The target is a phosphoribulokinase/uridine kinase domain-containing protein from Mesangiospermae.

Target sequence: MEISSFSKSNTHYFPSPPPSSSSSACRSDSLLLFNRRHFQCRQSYLSTQPIRIKTILRLKSFSPAKNRFKVSSSQSKETPVLEASCIDEIYDALAARLFPTSAMESNPNSKYIVGIAGPPGAGKSTVASEVTRRINKQWPQKASGVGIDAVNPPDFAIVLPMDGFHLFRHQLDKMENSEEAHARRGAPWTFDQELLLKCLRSLRIEGSVYAPSFDHGVGDPIEDDIFVTLQHKLVIVEGNYLLLEEGAWKEVSSVFDEKWFIDIDIDTAMQRVLKRHISTGKPPDVAKWRIDYNDRPNAELINKSKKNADLIIRSVDL

Starting minibinder sequence: MALTPRERLRQANEALRRLVEKLDPEERFVFFFLENQQPPDITAEDIVEIYRLAKEHAARLKAARA

Backbone model:
């Protein structure tokens, strides 16, 4: 794996410099392609309707559905709710909401950062990855519509999972009540909130950051494993506590340009978590105990932050 | 007077933020896409060149819409 850096090759991560291949040569090649062949254009693409955030987003389905919630009494303050008859319609609507309009209307920080919260079992990582995949697939096609053609286009959007910000197990070992810390791993105080905040601020101030990931095989973070670069214009951060307005999480939640919450019945979410625990090798009685002791209390706390969302996404059964 | 990688990225981001404010929406779309195509070790000087190219390309797009 190659690193990238400004004028020299790097070595490990997305190294501060990319490989020397790198700095100048790659830049030159891209610009040459732009200059020579991209000025002939079919222009229709840029005039598409903008995505708006004020609308209650119900993908137009038909049909019998009309079972949207009717909120006749309280009105102007209702958070928009996105519902659809199938999950792909939700992913398509979310991708269309973010791109290209939100990227073009970004504040002076030049990035659009979305926070997705929801309880364990809500599907946060899948929503983040599917939306990201759709945007990255559409991006080169839309650029081609304005005469920009790129070889091996880099990603426009990237996911930054909160999982990488778990405290390490050896850090939990050093806590005064380490047995409880291990039993409650996943609770808000078992995350490195300060590192997460520092990384998000670096994205705003410096436009790039190295962030940790989580190694599910080892069960601990990998430091500096995800490189968010200046080229990533859309960053989708997903994690349980991103919308909490308590303690250090309040500063975290204040960084996002847009805040989404995946709304799911807690019992349904806990059944999904149960299946996941069992599928990863936990005996059923141990899995149930972990849910009752840890996952459900966490989910109850997370649900209190739903009111802080800019958009609520209703979970869809597959 | 070599900049560290971190200082270089900070300068590039600062240039990017400053120049984006001077672009209309179509110019900004072209600018972001051109910048997205560059390697992650982009410099502030690269950002200025991309800005110039984005304005030229956007002008051609506007002219072609005659």
């Amino acid at each position: 794996m190659e690193i990238s850096s400004f004028s020299k090759s790097n070595t490990h991560y997305f190294p501060s410099p990319p490989p020397s291949s790198s700095s100048s040569a790659c830049r030159s090649d891209s610009l040459l392609l732009f200059n020579r062949r991209h000025f002939q254009c079919r222009q229709s693409y840029l005039s598409t309707q903008p995505i708006r955030i004020k609308t209650i987003l119900r993908l137009k389905s038909f049909s019998p559905a009309k079972n949207r919630f009717k909120v006749s009494s309280s009105q102007s303050k209702e958070t928009p709710v996105l519902e659809a008859s199938c999950i792909d319609e939700i992913y398509d609507a979310l991708a269309a909401r973010l791109f290209p309009t939100s990227a073009m209307e970004s504040n002076p920080n030049s990035k659009y950062i979305v926070g997705i919260a929801g309880p364990p079992g809500a599907g946060k990582s899948t929503v983040a990855s599917e939306v990201t995949r759709r945007i990255n697939k559409q991006w080169p096609q839309k650029a081609s519509g304005v005469g920009i053609d790129a070889v091996n286009p880099p990603d426009f959007a990237i996911v930054l999972p909160m999982d990488g910000f778990h405290l390490f197990r050896h850090q939990l070992d050093k806590m005064e009540n380490s047995e409880e810390a291990h039993a409650r791993r996943g609770a808000p105080w078992t995350f490195d909130q300060e590192l997460l905040l520092k990384c998000l601020r670096s994205l705003r101030i410096e436009g790039s950051v190295y962030a940790p990931s989580f190694d599910h095989g080892v069960g601990d973070p990998i430091e500096d494993d995800i490189f968010v670069t200046l080229q990533h214009k859309l960053v989708i951060v997903e994690g349980n506590y991103l919308l909490l307005e308590e303690g250090a999480w309040k500063e975290v939640s204040s960084v996002f340009d847009e805040k989404w919450f995946i709304d799911i019945d807690i019992d349904t979410a806990m059944q999904r978590v149960l299946k996941r625990h069992i599928s990863t090798g936990k005996p059923p009685d141990v899995a149930k105990w972990r849910i009752d002791y840890n996952d459900r209390p966490n989910a109850e706390l997370i649900n209190k932050s739903k009111k802080n969302a800019d958009l609520i996404i209703r979970s869809v059964d597959l | 007077m070599a900049l560290t990688p971190r200082e270089r990225l900070r300068q590039a981001n600062e240039a990017l933020r400053r120049l984006v404010e001077k672009l209309d929406p179509e110019e900004r779309f072209v600018f972001f896409f051109l910048e997205n195509q560059q390697p992650p070790d982009i410099t502030a000087e690269d950002i200025v060149e991309i800005y110039r190219l984005a304005k030229e390309h956007a002008a051609r797009l506007k002219a072609a819409r005659a």

All structures and changes in binding described here are computed predictions, not measurements.

## Positions 4 and 38

With the binder edits Thr4 to Ala and Gln38 to Ser, does the variant bind more tightly or more loosely than the starting design?

Neither; it is predicted to bind about as well. Loop position 4 makes no lasting target contact with either side chain. Gln38, also in a loop, only grazes the target's Gln231, while Ser38 hydrogen-bonds to it through its own backbone in a shifted pose. This brings no net gain, so the starting sequence remains the working design.

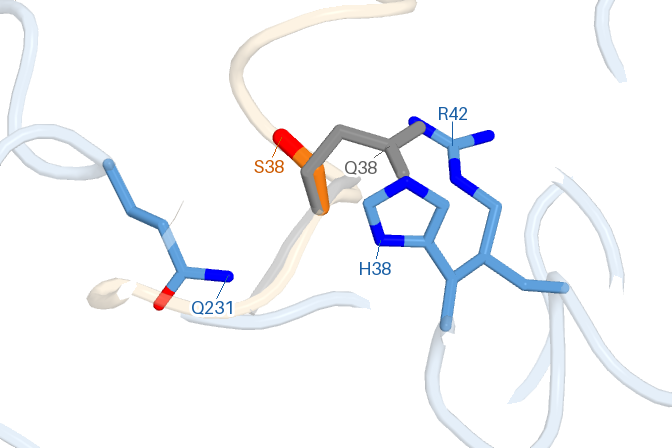
Gln38 to Ser near the target's His38, Arg42 and Gln231, with the old side chain gray, the new one orange and target residues blue. The close-ups each come from a single predicted structure, whose polar contacts are dashed; some don't hold up in repeat predictions, and the text doesn't count them.

## Lysine at 38

What is Gln38 to Lys likely to do to binding?

Likely diminish it. The edit puts a positive charge where glutamine brushes the target's Gln231. The variant cannot be placed reliably on the target, so no new contacts explain the loss. Gln38 stays.

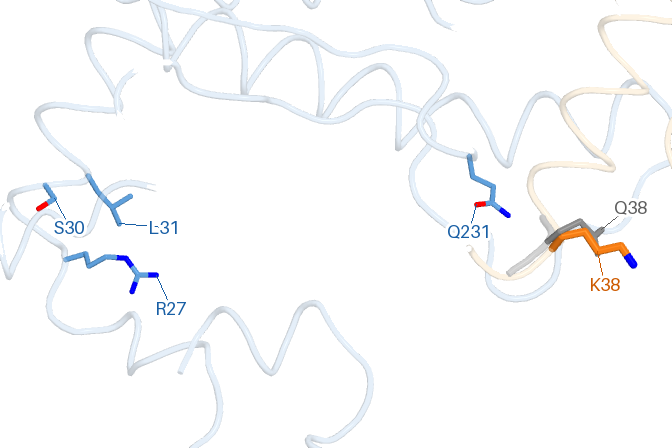
Gln38 to Lys, with the target's Arg27, Ser30, Leu31 and Gln231.

## Positions 38 and 65

True or false: Gln38 to Asp with Arg65 to His would outperform the working design.

False; it is predicted to underperform. Arg65, in helix 3, has no stable target contact, and the variant's pose is uncertain. Since serine is tolerated at 38 and lysine is not, this loop may prefer a neutral residue, though His65 could also be responsible. Neither edit is kept.

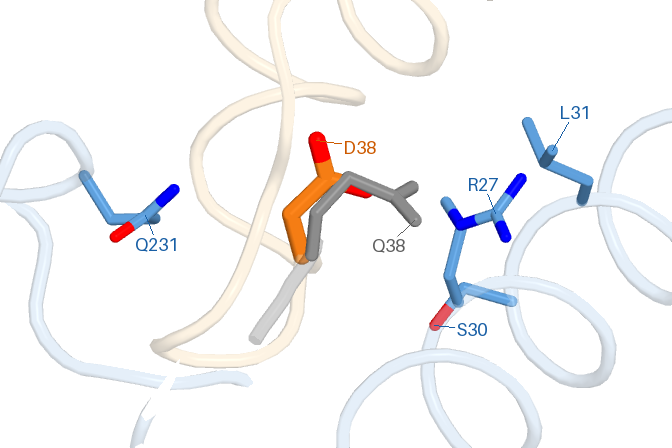
Gln38 to Asp, overlaid on the earlier pose, with the target's Arg27, Ser30, Leu31 and Gln231.

## Leucine at 29

Is it true that Phe29 to Leu would leave binding unaffected?

No, predicted binding rises. Phe29, in helix 2, lies against the target's Pro100, Met104, Lys142 and Val146. Leucine retains Met104 and Val146, and the pose shifts, bringing the binder's Arg17, Glu26 and Phe33 against the target's Ser110, Phe62 and Val146, respectively. A smaller hydrophobic side chain may let its neighbors settle better. Leu29 joins the working design.

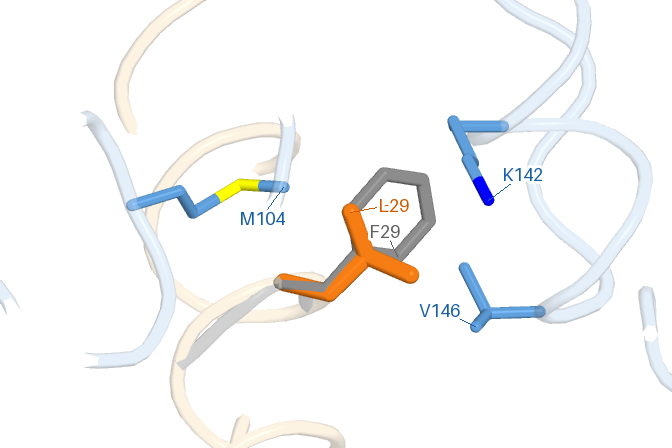
Phe29 to Leu, with the target's Met104, Lys142 and Val146.

## Positions 28 and 56

Does Arg28 to Ile with Glu56 to Met make binding tighter or looser?

Much looser, by prediction. Arg28, in helix 2, rests against the target's Met104 and hydrogen-bonds to the backbone of Met104 and Glu105, which an isoleucine side chain cannot do. Glu56, in helix 3, has no regular target partner. Losing arginine is the likelier cause, but the edits are not separated and no dependable pose emerges. Both are dropped.

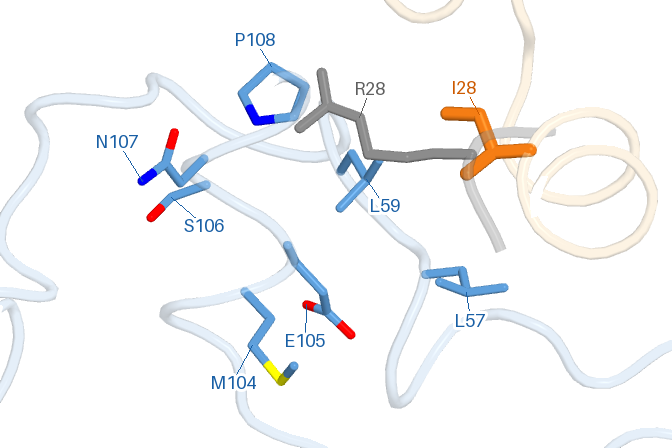
Arg28 to Ile, with target residues including Met104, Glu105 and Ser106.

## Glutamine at 32

What effect is Phe32 to Gln likely to have?

Likely a large drop in binding. From helix 2, Phe32 presses against the target's Met104 and Lys233, both of which offer nonpolar stretches of side chain. Polar glutamine probably suits that surface poorly, although its placement is unresolved. The working design is unchanged.

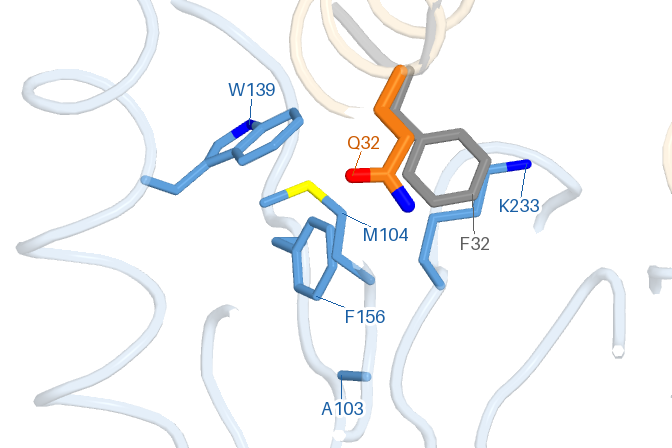
Phe32 to Gln, overlaid on the earlier pose, with the target's Ala103, Met104, Trp139, Phe156 and Lys233.

## Positions 32 and 50

True or false: Phe32 to Leu with Ile50 to Val would outperform the working design.

True, it is predicted to bind better. Leu32 preserves the contacts with the target's Met104 and Lys233, while position 50, in helix 3, stays out of steady contact. As the pose adjusts, the binder's Asn13 meets the target's Ile205, and contacts from the binder's Arg17 and Glu26 are lost. Set beside the glutamine variant, this suggests that position 32 needs hydrophobicity more than a ring, though Val50 may contribute. Both edits are carried forward.

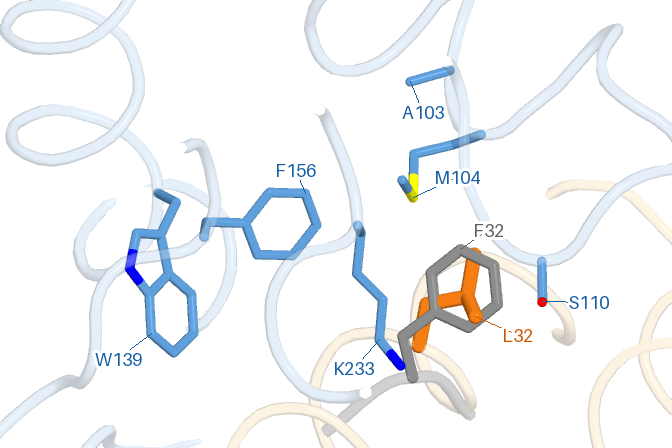
Phe32 to Leu, with target residues including Ala103, Met104, Trp139 and Lys233.

## Positions 5 and 46

Would Pro5 to Val with Asp46 to Trp leave binding unaffected?

No, computed binding falls sharply. Pro5, in helix 1, touches the target's Phe14, and valine loses that contact. Position 46, in helix 3, engages the target neither before nor after. The binder shifts, and its Asn36 loses hydrogen bonds to the target backbone at Asp155 and Gln231. Proline and aspartate often stabilize the beginnings of helices, so either edit might act through the binder's own shape. Neither is kept.

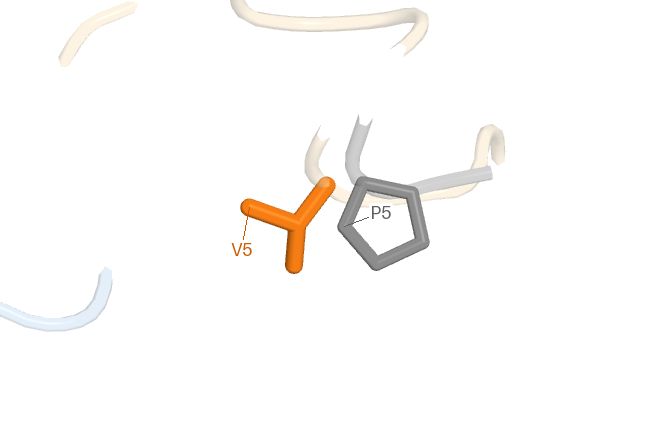
Pro5 to Val, with no target residue near enough to draw.

## Positions 3 and 16

Does a variant with Leu3 to Met and Leu16 to Trp bind more tightly or more loosely?

More loosely, the prediction says. Loop position 3 has no persistent contact either way. In helix 1, Trp16 keeps leucine's contact with the target's Ser110 and also reaches Lys233. The binder moves, gaining some contacts elsewhere, but its Arg10 and Asn13 lose packing against the target's Ile205, and its Phe33 leaves the target's Phe156. The bulky ring may force a poorer overall fit. Both edits are discarded.

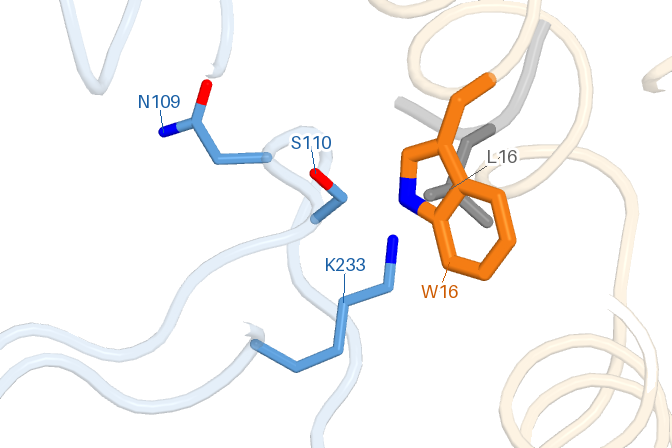
Leu16 to Trp, with the target's Asn109, Ser110 and Lys233.

## Positions 12 and 60

What are Ala12 to Leu and Arg60 to Met likely to do to binding?

Likely diminish it greatly. In helix 1, Leu12 only skims the target's Leu230, as alanine does. In helix 3, Met60 gives up arginine's contact with the target's Leu59. In the altered pose, the binder's Leu16 leaves the target's Ser110, and its Asn36 loses hold of the target's Asp155 and Phe156. Either added bulk at 12 or the lost contact at 60 could be the cause. The working design stands.

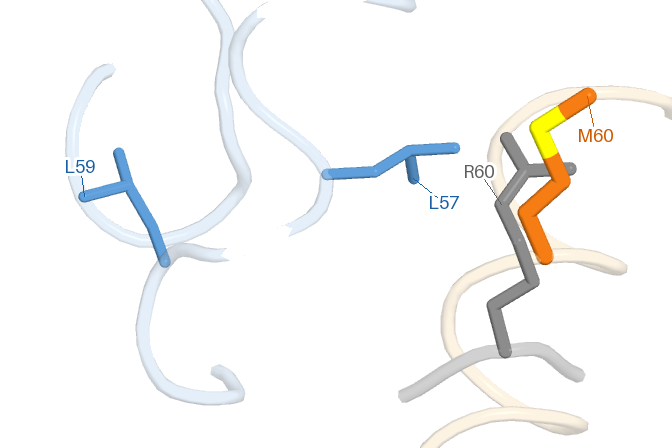
Arg60 to Met, with the target's Leu57 and Leu59.

## Alanine at 3

True or false: Leu3 to Ala would outperform the working design.

False; the two are predicted to tie. Neither side chain holds on to the target from this loop. The pose shifts and adds some packing, including the binder's Leu9 against the target's Leu230, without evident benefit. Leu3 stays.

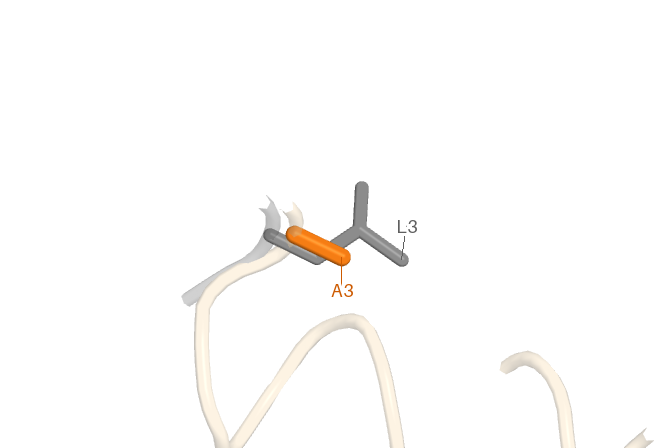
Leu3 to Ala, with no target residue close enough to show.

## Positions 32 and 36

Is it true that Leu32 to His with Asn36 to Gln would leave binding as it is?

No, modelled binding drops. Both positions lie in helix 2. His32 leaves the target's Met104 and Lys233 for Trp139. Gln36 keeps a hydrogen bond to the target's Gln231 backbone, adds one to Trp139 and touches Pro154, but loses Asp155 and Phe156. The result fits a preference for nonpolar residues at 32, though Gln36 may share the cost. Neither edit is kept.

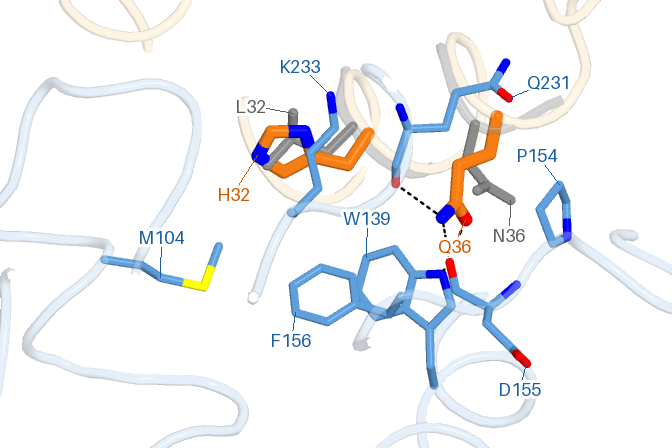
Leu32 to His and Asn36 to Gln, with target residues including Met104, Trp139, Asp155, Gln231 and Lys233.

## Positions 10 and 30

Does Arg10 to Phe with Val30 to Phe tighten or loosen binding?

It is predicted to loosen it considerably. Arg10, in helix 1, lies against the target's Ile205, and Val30, in helix 2, against the target's Val146 and Ile148. A ring might crowd the space valine fills, or the lost charge might matter, but without a trustworthy pose both remain guesses. Arg10 and Val30 stay.

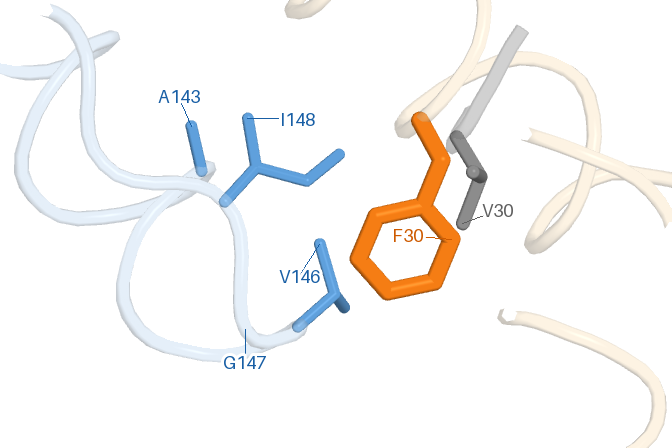
Val30 to Phe, overlaid on the earlier pose, with the target's Ala143, Val146, Gly147 and Ile148.

## Positions 33 and 36

What are Phe33 to Met and Asn36 to Leu likely to do to binding?

Likely enhance it. In helix 2, Phe33 spans the target's Phe99, Trp139, Lys142, Ala143, Val146, Ile148 and Phe156, whereas methionine keeps only Lys142 and Ala143. Leu36 gives up asparagine's hydrogen bonds to the target's Asp155 and Gln231 and nestles against Trp139, Pro154, Phe156 and Gln231. The shifted pose also brings the binder's Leu29 to the target's Lys142. Covering a largely nonpolar patch with leucine may outweigh the lost contacts, but neither edit is tested alone. Both are carried forward.

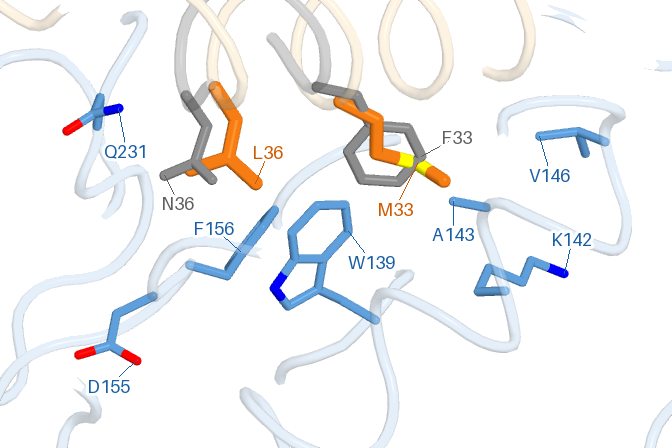
Phe33 to Met and Asn36 to Leu, with target residues including Trp139, Lys142, Ala143, Phe156 and Gln231.

## What the target favors

The best design combines Phe29 to Leu, Phe32 to Leu, Phe33 to Met, Asn36 to Leu and Ile50 to Val. It is predicted to bind far better than the start, with a confidently modelled interface.

Final sequence: MALTPRERLRQANEALRRLVEKLDPEERLVFLMLELQQPPDITAEDIVEVYRLAKEHAARLKAARA

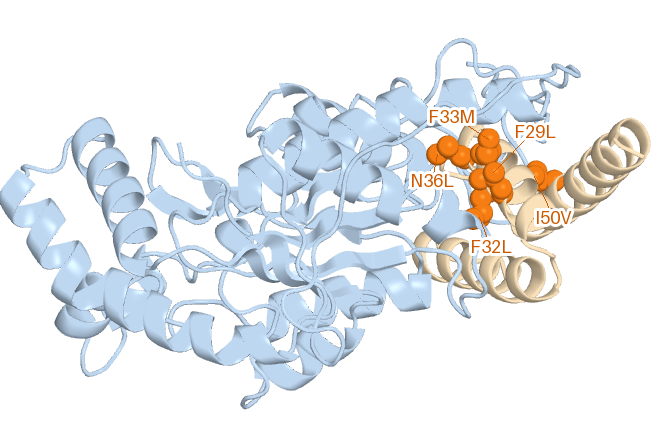
The whole final complex, with the target pale blue, the binder pale orange and side chains that differ from the start as orange spheres.

The predictions favor hydrophobic, nonaromatic side chains along binder helix 2. Leu29 meets the target's Pro100, Met104 and Lys142; Val30 its Ile148; Leu32 its Ala103 and Lys233; Met33 its Lys142 and Ala143; and Leu36 its patch around Trp139 and Phe156.

Polar contacts surround this core in the final model. The binder's Arg28 hydrogen-bonds to the target backbone at Glu105, and its Asn13 does so at Arg204 and Ile205. Its Arg6 and Arg10 form salt bridges with the target's Glu206, as its Glu35 does with the target's Lys233.

The predictions tolerate alanine at binder positions 3 and 4, but disfavor a polar residue at 32 and probably a charge at 38. Paired edits suggest, less firmly, avoiding extra bulk at 12, 16 and 30 and preserving Pro5, Arg10, Arg28, Asp46 and Arg60. The fit of the whole helix appears to matter more than how widely any one side chain reaches.